# Designing a Minibinder for a DUF4241 Protein

A lone arginine supplied the only positive side chain at the binding site of this DUF4241 domain-containing protein from Gammaproteobacteria. The rest of the site was formed by strands and loops rich in aromatic and acidic residues.

Target sequence: MNHRRIFSEERKAHDLAQAQILVGKKLAGLSNVQYYFESEKVTDDIGDIEWQCTDGSTVTMFLLTNGESVGADTLPADIPQAFEFEEGERCSWQTEDLLSSLAANYLVGKNIVGVQAFVDCYISCNYQVLSGFKVLFESGDFIFYYNCGDDGIALLNQLPSPNEGIKSELLESLQ

Starting binder sequence: SEFEELKRNLKKRLFMMKGRGFILEDLLKQLMDIFKKYKGKPELAEKFIEEKVKLAKKIFGDSPHYDNLIKIIDDYKKKLN

This is the structural model for those sequences.
């Protein structure tokens, strides 16, 4: 049941293929599962995101348990149940409109023409990480989703700044 | 204070992990990352790890993995002295 987020070295190609189900579909919406800690929005982390297509299909992108990788599947995003661990220590999640947050509502109704894997290679050890997905629209715009140390981040028409010791690559397929 | 801010950020992240259904192995990875993050501050790193282990035991229960983590921290402290 909780296999959805479990990191493994072997899952990269499958996750990319799941995200690529978006290709050929029209965007209807994009939401995120926003974390709140002690009633404050945790702005560094947008969490999981759920792509909603005009044909009724969905693709969810999420953070894997290794703190560096992303995954994808066609199940709805999980909204964790709110809880209070000890008095005053509240945690909650709620669905929010990510297109509005990105000022990307103009992409509604547009075709998705590609999804690329963003792969980080740690130069010193040649270790490769599927750290993000780039979702390309027919207009030439893209939305980029990535895992930044267990923080989910989405960008409109931008890639993250280069990191020292890491060489990043956009790939159409993975082995 | 710097330590109180660290404690709050630990709780925030640990509770996020619990809510998202992360398991103990995920916690161990996160503890190692925290240890690396505060590598230059052994006194603060010790307090940070102790708080995280205390909270993790309440959330995930006891495990021999905590003993392994404590041993790694102790070895690190010996290198700094």
């Amino acid at each position: 049941m909780n296999h959805r987020r479990i990191f493994s070295e072997e899952r990269k190609a499958h996750d990319l293929a799941q995200a690529q189900i978006l290709v050929g579909k029209k965007l209807a919406g994009l939401s995120n599962v926003q974390y709140y800690f002690e009633s404050e929005k945790v702005t560094d982390d947008i969490g999981d995101i759920e792509w909603q297509c005009t044909d009724g299909s969905t693709v969810t992108m999420f953070l894997l348990t290794n703190g560096e990788s992303v995954g994808a599947d066609t199940l709805p995003a999980d909204i964790p149940q709110a809880f209070e661990f000890e008095e005053g220590e509240r945690c909650s999640w709620q669905t929010e409109d990510l297109l509005s947050s990105l000022a990307a509502n103009y992409l509604v109704g547009k075709n998705i023409v590609g999804v690329q894997a963003f792969v980080d290679c740690y130069i010193s050890c040649n270790y490769q990480v599927l750290s993000g997905f780039k979702v390309l629209f027919e207009s030439g715009d893209f939305i980029f989703y990535y895992n930044c140390g267990d923080d989910g981040i989405a960008l409109l028409n931008q890639l993250p700044s280069p990191n020292e010791g890491i060489k990043s690559e956009l790939l159409e397929s993975l082995q | 204070s710097e330590f109180e801010e660290l404690k709050r950020n630990l709780k925030k992240r640990l509770f996020m992990m619990k809510g998202r259904g992360f398991i103990l192995e995920d916690l161990l990875k996160q503890l190692m990352d925290i240890f690396k993050k505060y590598k230059g501050k052994p006194e603060l790193a010790e307090k940070f790890i102790e708080e995280k282990v205390k909270l993790a035991k309440k959330i995930f229960g006891d495990s021999p993995h905590y003993d392994n983590l404590i041993k790694i921290i102790d070895d690190y402290k010996k290198k700094l002295n």

All structures were modelled, and every verdict on binding was a prediction drawn from them, not a measurement. Each round tested replacements in the template, the best binder so far.

## 1. R8F+K11H+F15L

With R8F+K11H+F15L, the binder was far less likely to bind, by the model. All three first-helix residues had rested against target F37. K11 had also formed a salt bridge with target E89, while F15 reached target F83, F85, E89 and C91. No reliable pose emerged, perhaps because both positive charge and aromatic packing were lost.

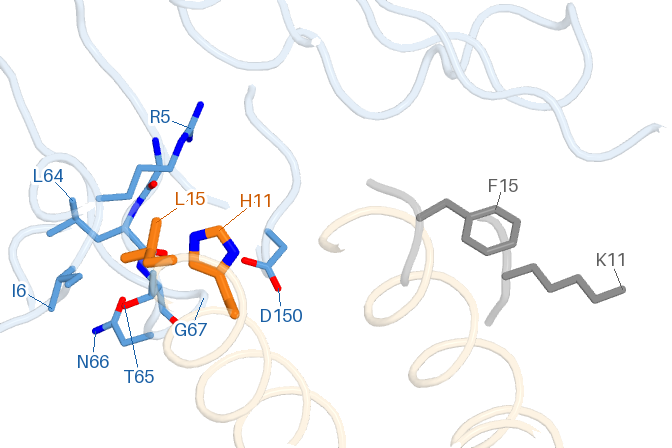
F15L and K11H overlaid on the template pose near target L63, T65 and D150, with old side chains gray, new ones orange and target residues blue. Here and below, any dashes link polar atoms that lie close in one sampled model; the text goes by what most predictions agree on, which may be fewer bonds.

## 2. R8H+R20E+F22H

R8H+R20E+F22H made binding much less likely in the model. Besides R8's contact with target F37, the template had used R20 to pair with target D45 and loop residue F22 to lean on target R5 and T65. Glutamate at 20 could have repelled D45, although the variant's placement was too uncertain to tell.

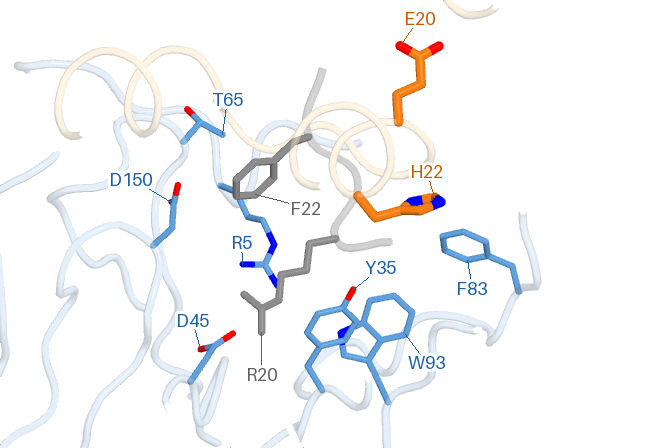
R20E and F22H overlaid on the template pose near target R5, D45 and T65.

## 3. K18M+K29E+I59V

The model rated K18M+K29E+I59V far less likely to bind. Binder K18, K29 and I59, each on a different helix, had touched target F83, N66 and F85, respectively. Reversing a charge near an acidic surface may have hurt, but without a dependable pose the cause stayed open.

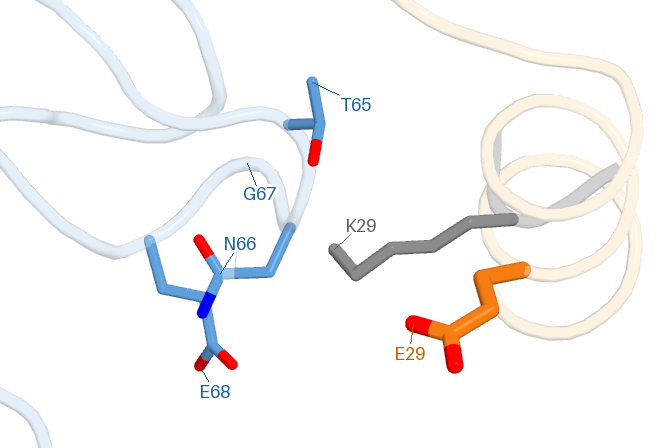
K29E overlaid on the template pose near target N66 and E68.

## 4. K11R+R13L+I59N

For K11R+R13L+I59N, the predicted likelihood of binding dropped sharply. Binder R13 had formed a salt bridge with target D151 and a hydrogen bond to the backbone of target G149; a leucine side chain could supply neither. Polar asparagine also seemed ill suited to I59's place against target F85. The complex was not confidently resolved.

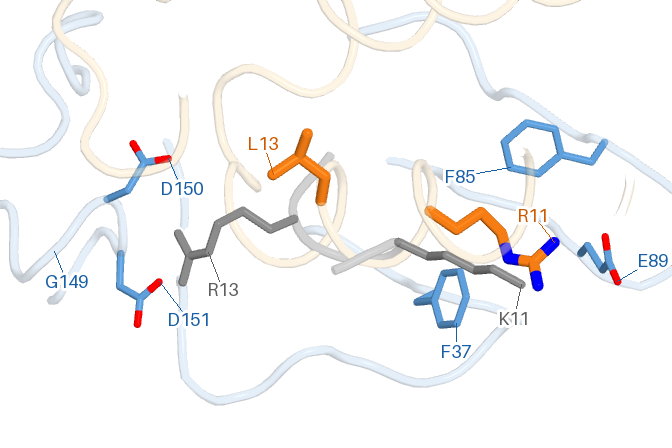
K11R and R13L with target F37, E89 and D151.

## 5. K11R

K11R alone left the binder less likely to bind, by the model, and without a trustworthy pose. The charge survived, so lysine's slimmer end may have fitted better beside target F37 and E89. The larger decline in round 4 suggested that its other replacements had added a cost.

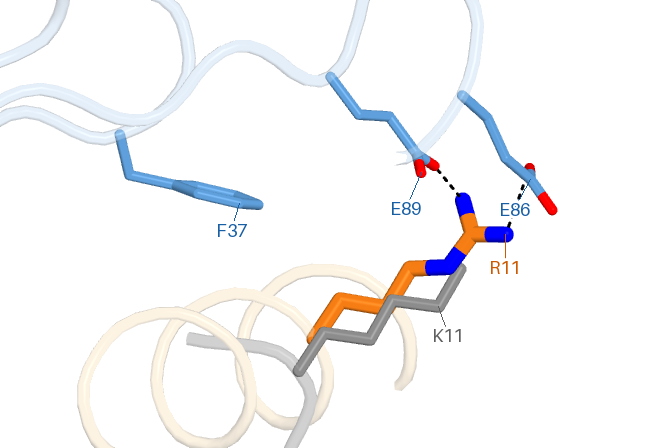
K11R with target F37, E86 and E89.

## 6. K12F+F22Y+K29H

Binding was predicted to be far less likely with K12F+F22Y+K29H. Binder K12 had lain against target F37 and V42, its backbone hydrogen-bonded to target Y35. A rigid ring might have crowded that spot, but the variant had no settled pose, and the changes facing target T65 and N66 could also have mattered.

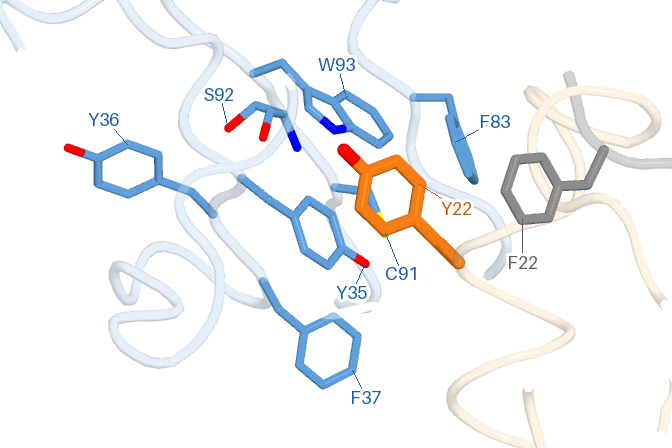
F22Y overlaid on the template pose near target Y35, F83 and W93.

## 7. K12M+F15V+D26Y

K12M+F15V+D26Y was also much less likely to bind, by the model. Valine was probably too small to span the target's phenylalanines as binder F15 had. Position 12 lost its charge, and second-helix D26 lost the carboxylate available for its hydrogen bond to target T65. No convincing placement was found.

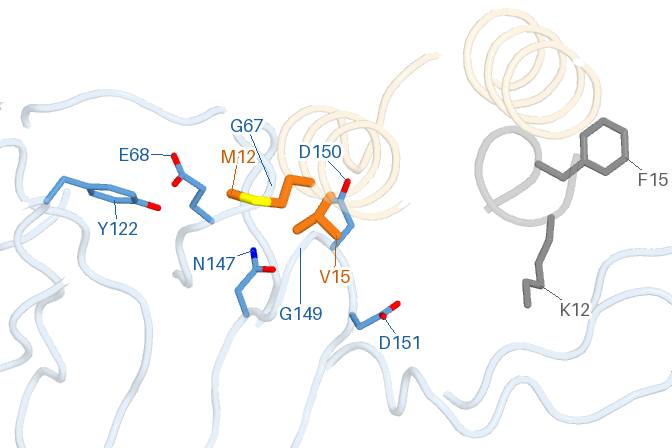
F15V and K12M overlaid on the template pose near target G149, D150 and D151.

## 8. G19R+R20F+K58I

G19R+R20F+K58I greatly reduced the modelled likelihood of binding and gave no secure pose. Binder G19 had only grazed target P80, F83 and W93, where a long arginine may not have fitted. Neither R20F nor K58I could preserve the old salt bridges, to target D45 and E86 respectively.

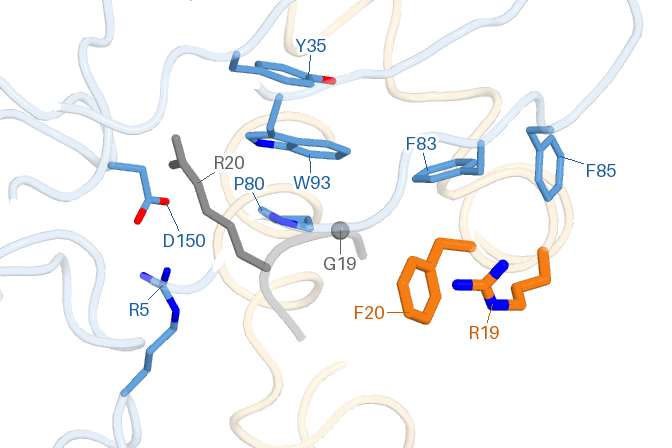
R20F and G19R overlaid on the template pose near target R5, F83 and W93.

## 9. K18L+E43D+Y66L

With K18L+E43D+Y66L, the binder was more likely to bind, by the model, and became the new template. Leucine kept position 18's contact with target F83, plausibly suiting the ring better than charged lysine. Binder positions 43 and 66 made no lasting target contact before or after.

Elsewhere, binder L28 and M32 took over from K58 against target F85, and binder K36 paired with target E86. Packing of binder R20 on target R5 and binder D26 on target T65 disappeared. No single replacement could be credited.

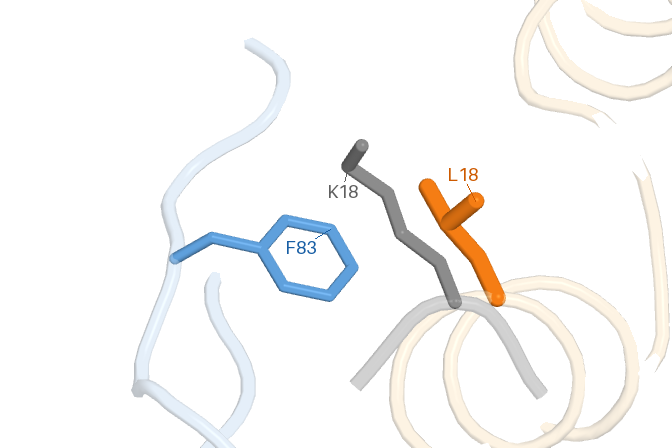
K18L with target F83.

## 10. R20K

R20K made the binder far less likely to bind in the model, leaving its pose undetermined. The first-helix arginine had linked target D45 to the backbone of target D150. Lysine kept the charge but probably lacked the reach and multiple donor groups to serve both, a shortcoming shared by the earlier glutamate and phenylalanine.

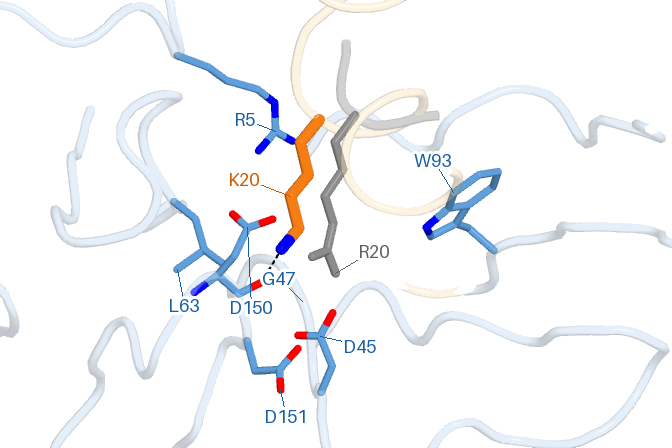
R20K with target R5, D45 and D150.

## 11. P42S

The model judged P42S less likely to bind. Neither residue at this binder loop position held a target contact. Binder L28, M32 and K36 nevertheless lost their contacts with target F85 and E86, while R13, R20 and D26 gained others with target D150, R5 and T65. Proline's rigidity may have helped position the second helix.

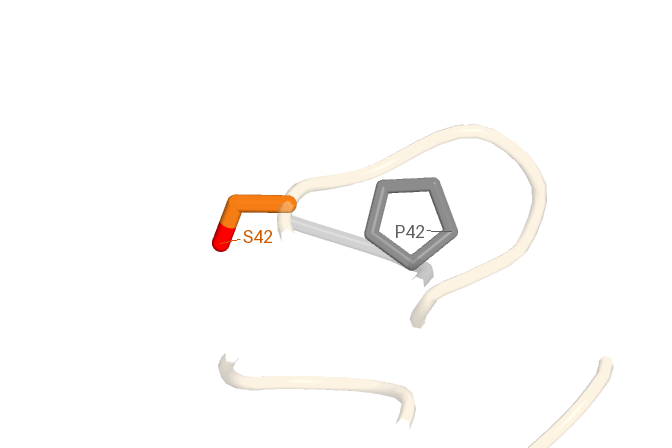
P42S, with the template overlaid on the variant's pose and no target residue close enough to draw.

## 12. L18E+F22V+M32N

Predicted binding became far less likely with L18E+F22V+M32N, and no clear pose remained. Binder L18 and M32 had covered target F83 and F85, while binder F22 had met target L64, T65 and D150. Making two nonpolar contacts polar and shrinking a third probably undermined the packing.

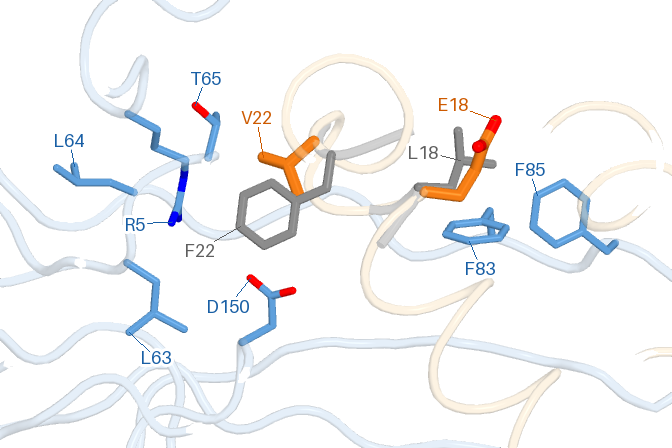
F22V and L18E with target L64, T65, F83 and F85.

## 13. M17Y+L24P+L44K

M17Y+L24P+L44K was more likely to bind, by the model, and was carried forward. Binder M17 had made no persistent target contact, whereas tyrosine both packed against target D150 and hydrogen-bonded to it. Binder loop positions 24 and 44 stayed out of contact.

Binder R13 and N68 lost hydrogen bonds to target G149, and binder H65 stopped packing against target D150. Tyrosine's ring and hydroxyl offered a plausible explanation for the gain, but were never tested separately from the loop changes.

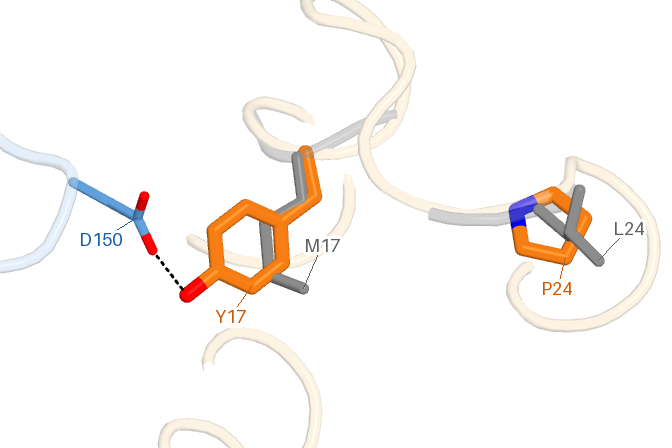
M17Y and L24P with target D150.

## 14. L18W+F22N+H65P

By the model, L18W+F22N+H65P was much less likely to bind. Tryptophan still met target F83, but the binder shifted. Asparagine at 22 only brushed the target where phenylalanine had packed against R5, L64 and T65. In the binder's fourth helix, proline could not reproduce H65's hydrogen bonds to target T65 and D150. Losing these neighboring holds may have explained the decline.

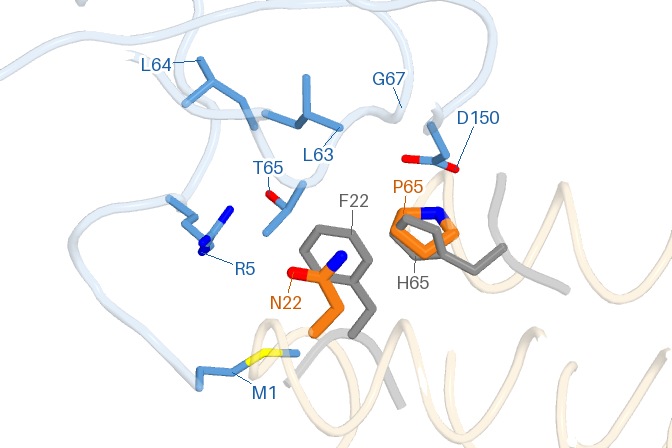
F22N and H65P with target R5, L64, T65 and D150.

## 15. L28N

L28N steeply lowered the predicted likelihood of binding. This second-helix leucine had packed against target F83, and asparagine kept no regular target contact. Three other contacts vanished: binder F15 with target E89, binder K29 with target F85, and binder K36 with target E86. A nonpolar side chain appeared necessary here, for the interface or the binder's own fold.

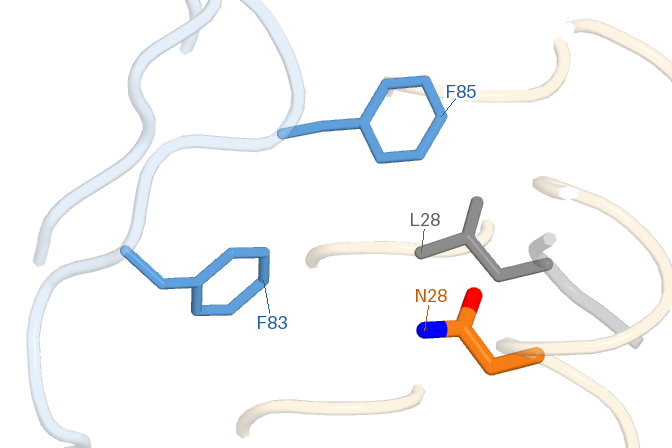
L28N with target F83 and F85.

## 16. K47E

K47E left the binder more likely to bind, by the model, and was retained. This third-helix position had no stable target contact in either form, so the effect was presumably indirect. Binder M16, K36 and P64 gained packing against target D45, F85 and G149, respectively. The same three peripheral contacts vanished as in round 15, suggesting that they were dispensable. The contacts did not explain how the charge reversal helped.

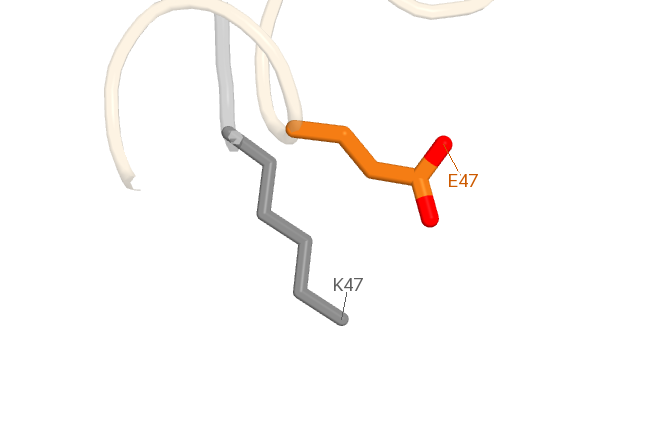
K47E, with no target residue close enough to draw.

## What the target favored

The best design came from round 16 and carried M17Y+K18L+L24P+E43D+L44K+K47E+Y66L. It had a confidently predicted interface and was far more likely to bind than the starting design, by the model.

Final binder sequence: SEFEELKRNLKKRLFMYLGRGFIPEDLLKQLMDIFKKYKGKPDKAEEFIEEKVKLAKKIFGDSPHLDNLIKIIDDYKKKLN

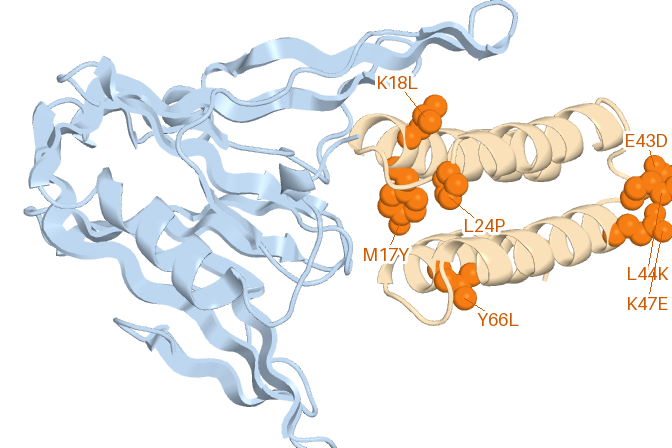
The final complex, with the target pale blue, the binder pale orange and side chains differing from the start as orange spheres.

The predictions favored nonpolar cover for target F37, F83 and F85, supplied by an aromatic F15 and aliphatic L18 and M32 on the binder. Around this patch, binder R8, K11, R13 and R20 paired with target E38 and E40, E89, D151 and D45, respectively. The backbones of binder K12 and M16 hydrogen-bonded to target Y35. Along the target's loops, binder F22 packed against L64 and T65, while binder Y17 and H65 offered hydrogen bonds to D150.

Single replacements gave the firmest guidance for the binder: the model preferred lysine at 11, arginine at 20, leucine at 28, proline at 42 and glutamate at 47. Combined replacements argued more tentatively against shrinking F15 or F22, or making the nonpolar contacts polar. The predictions also warned against treating lysine and arginine as interchangeable, even on a surface this acidic.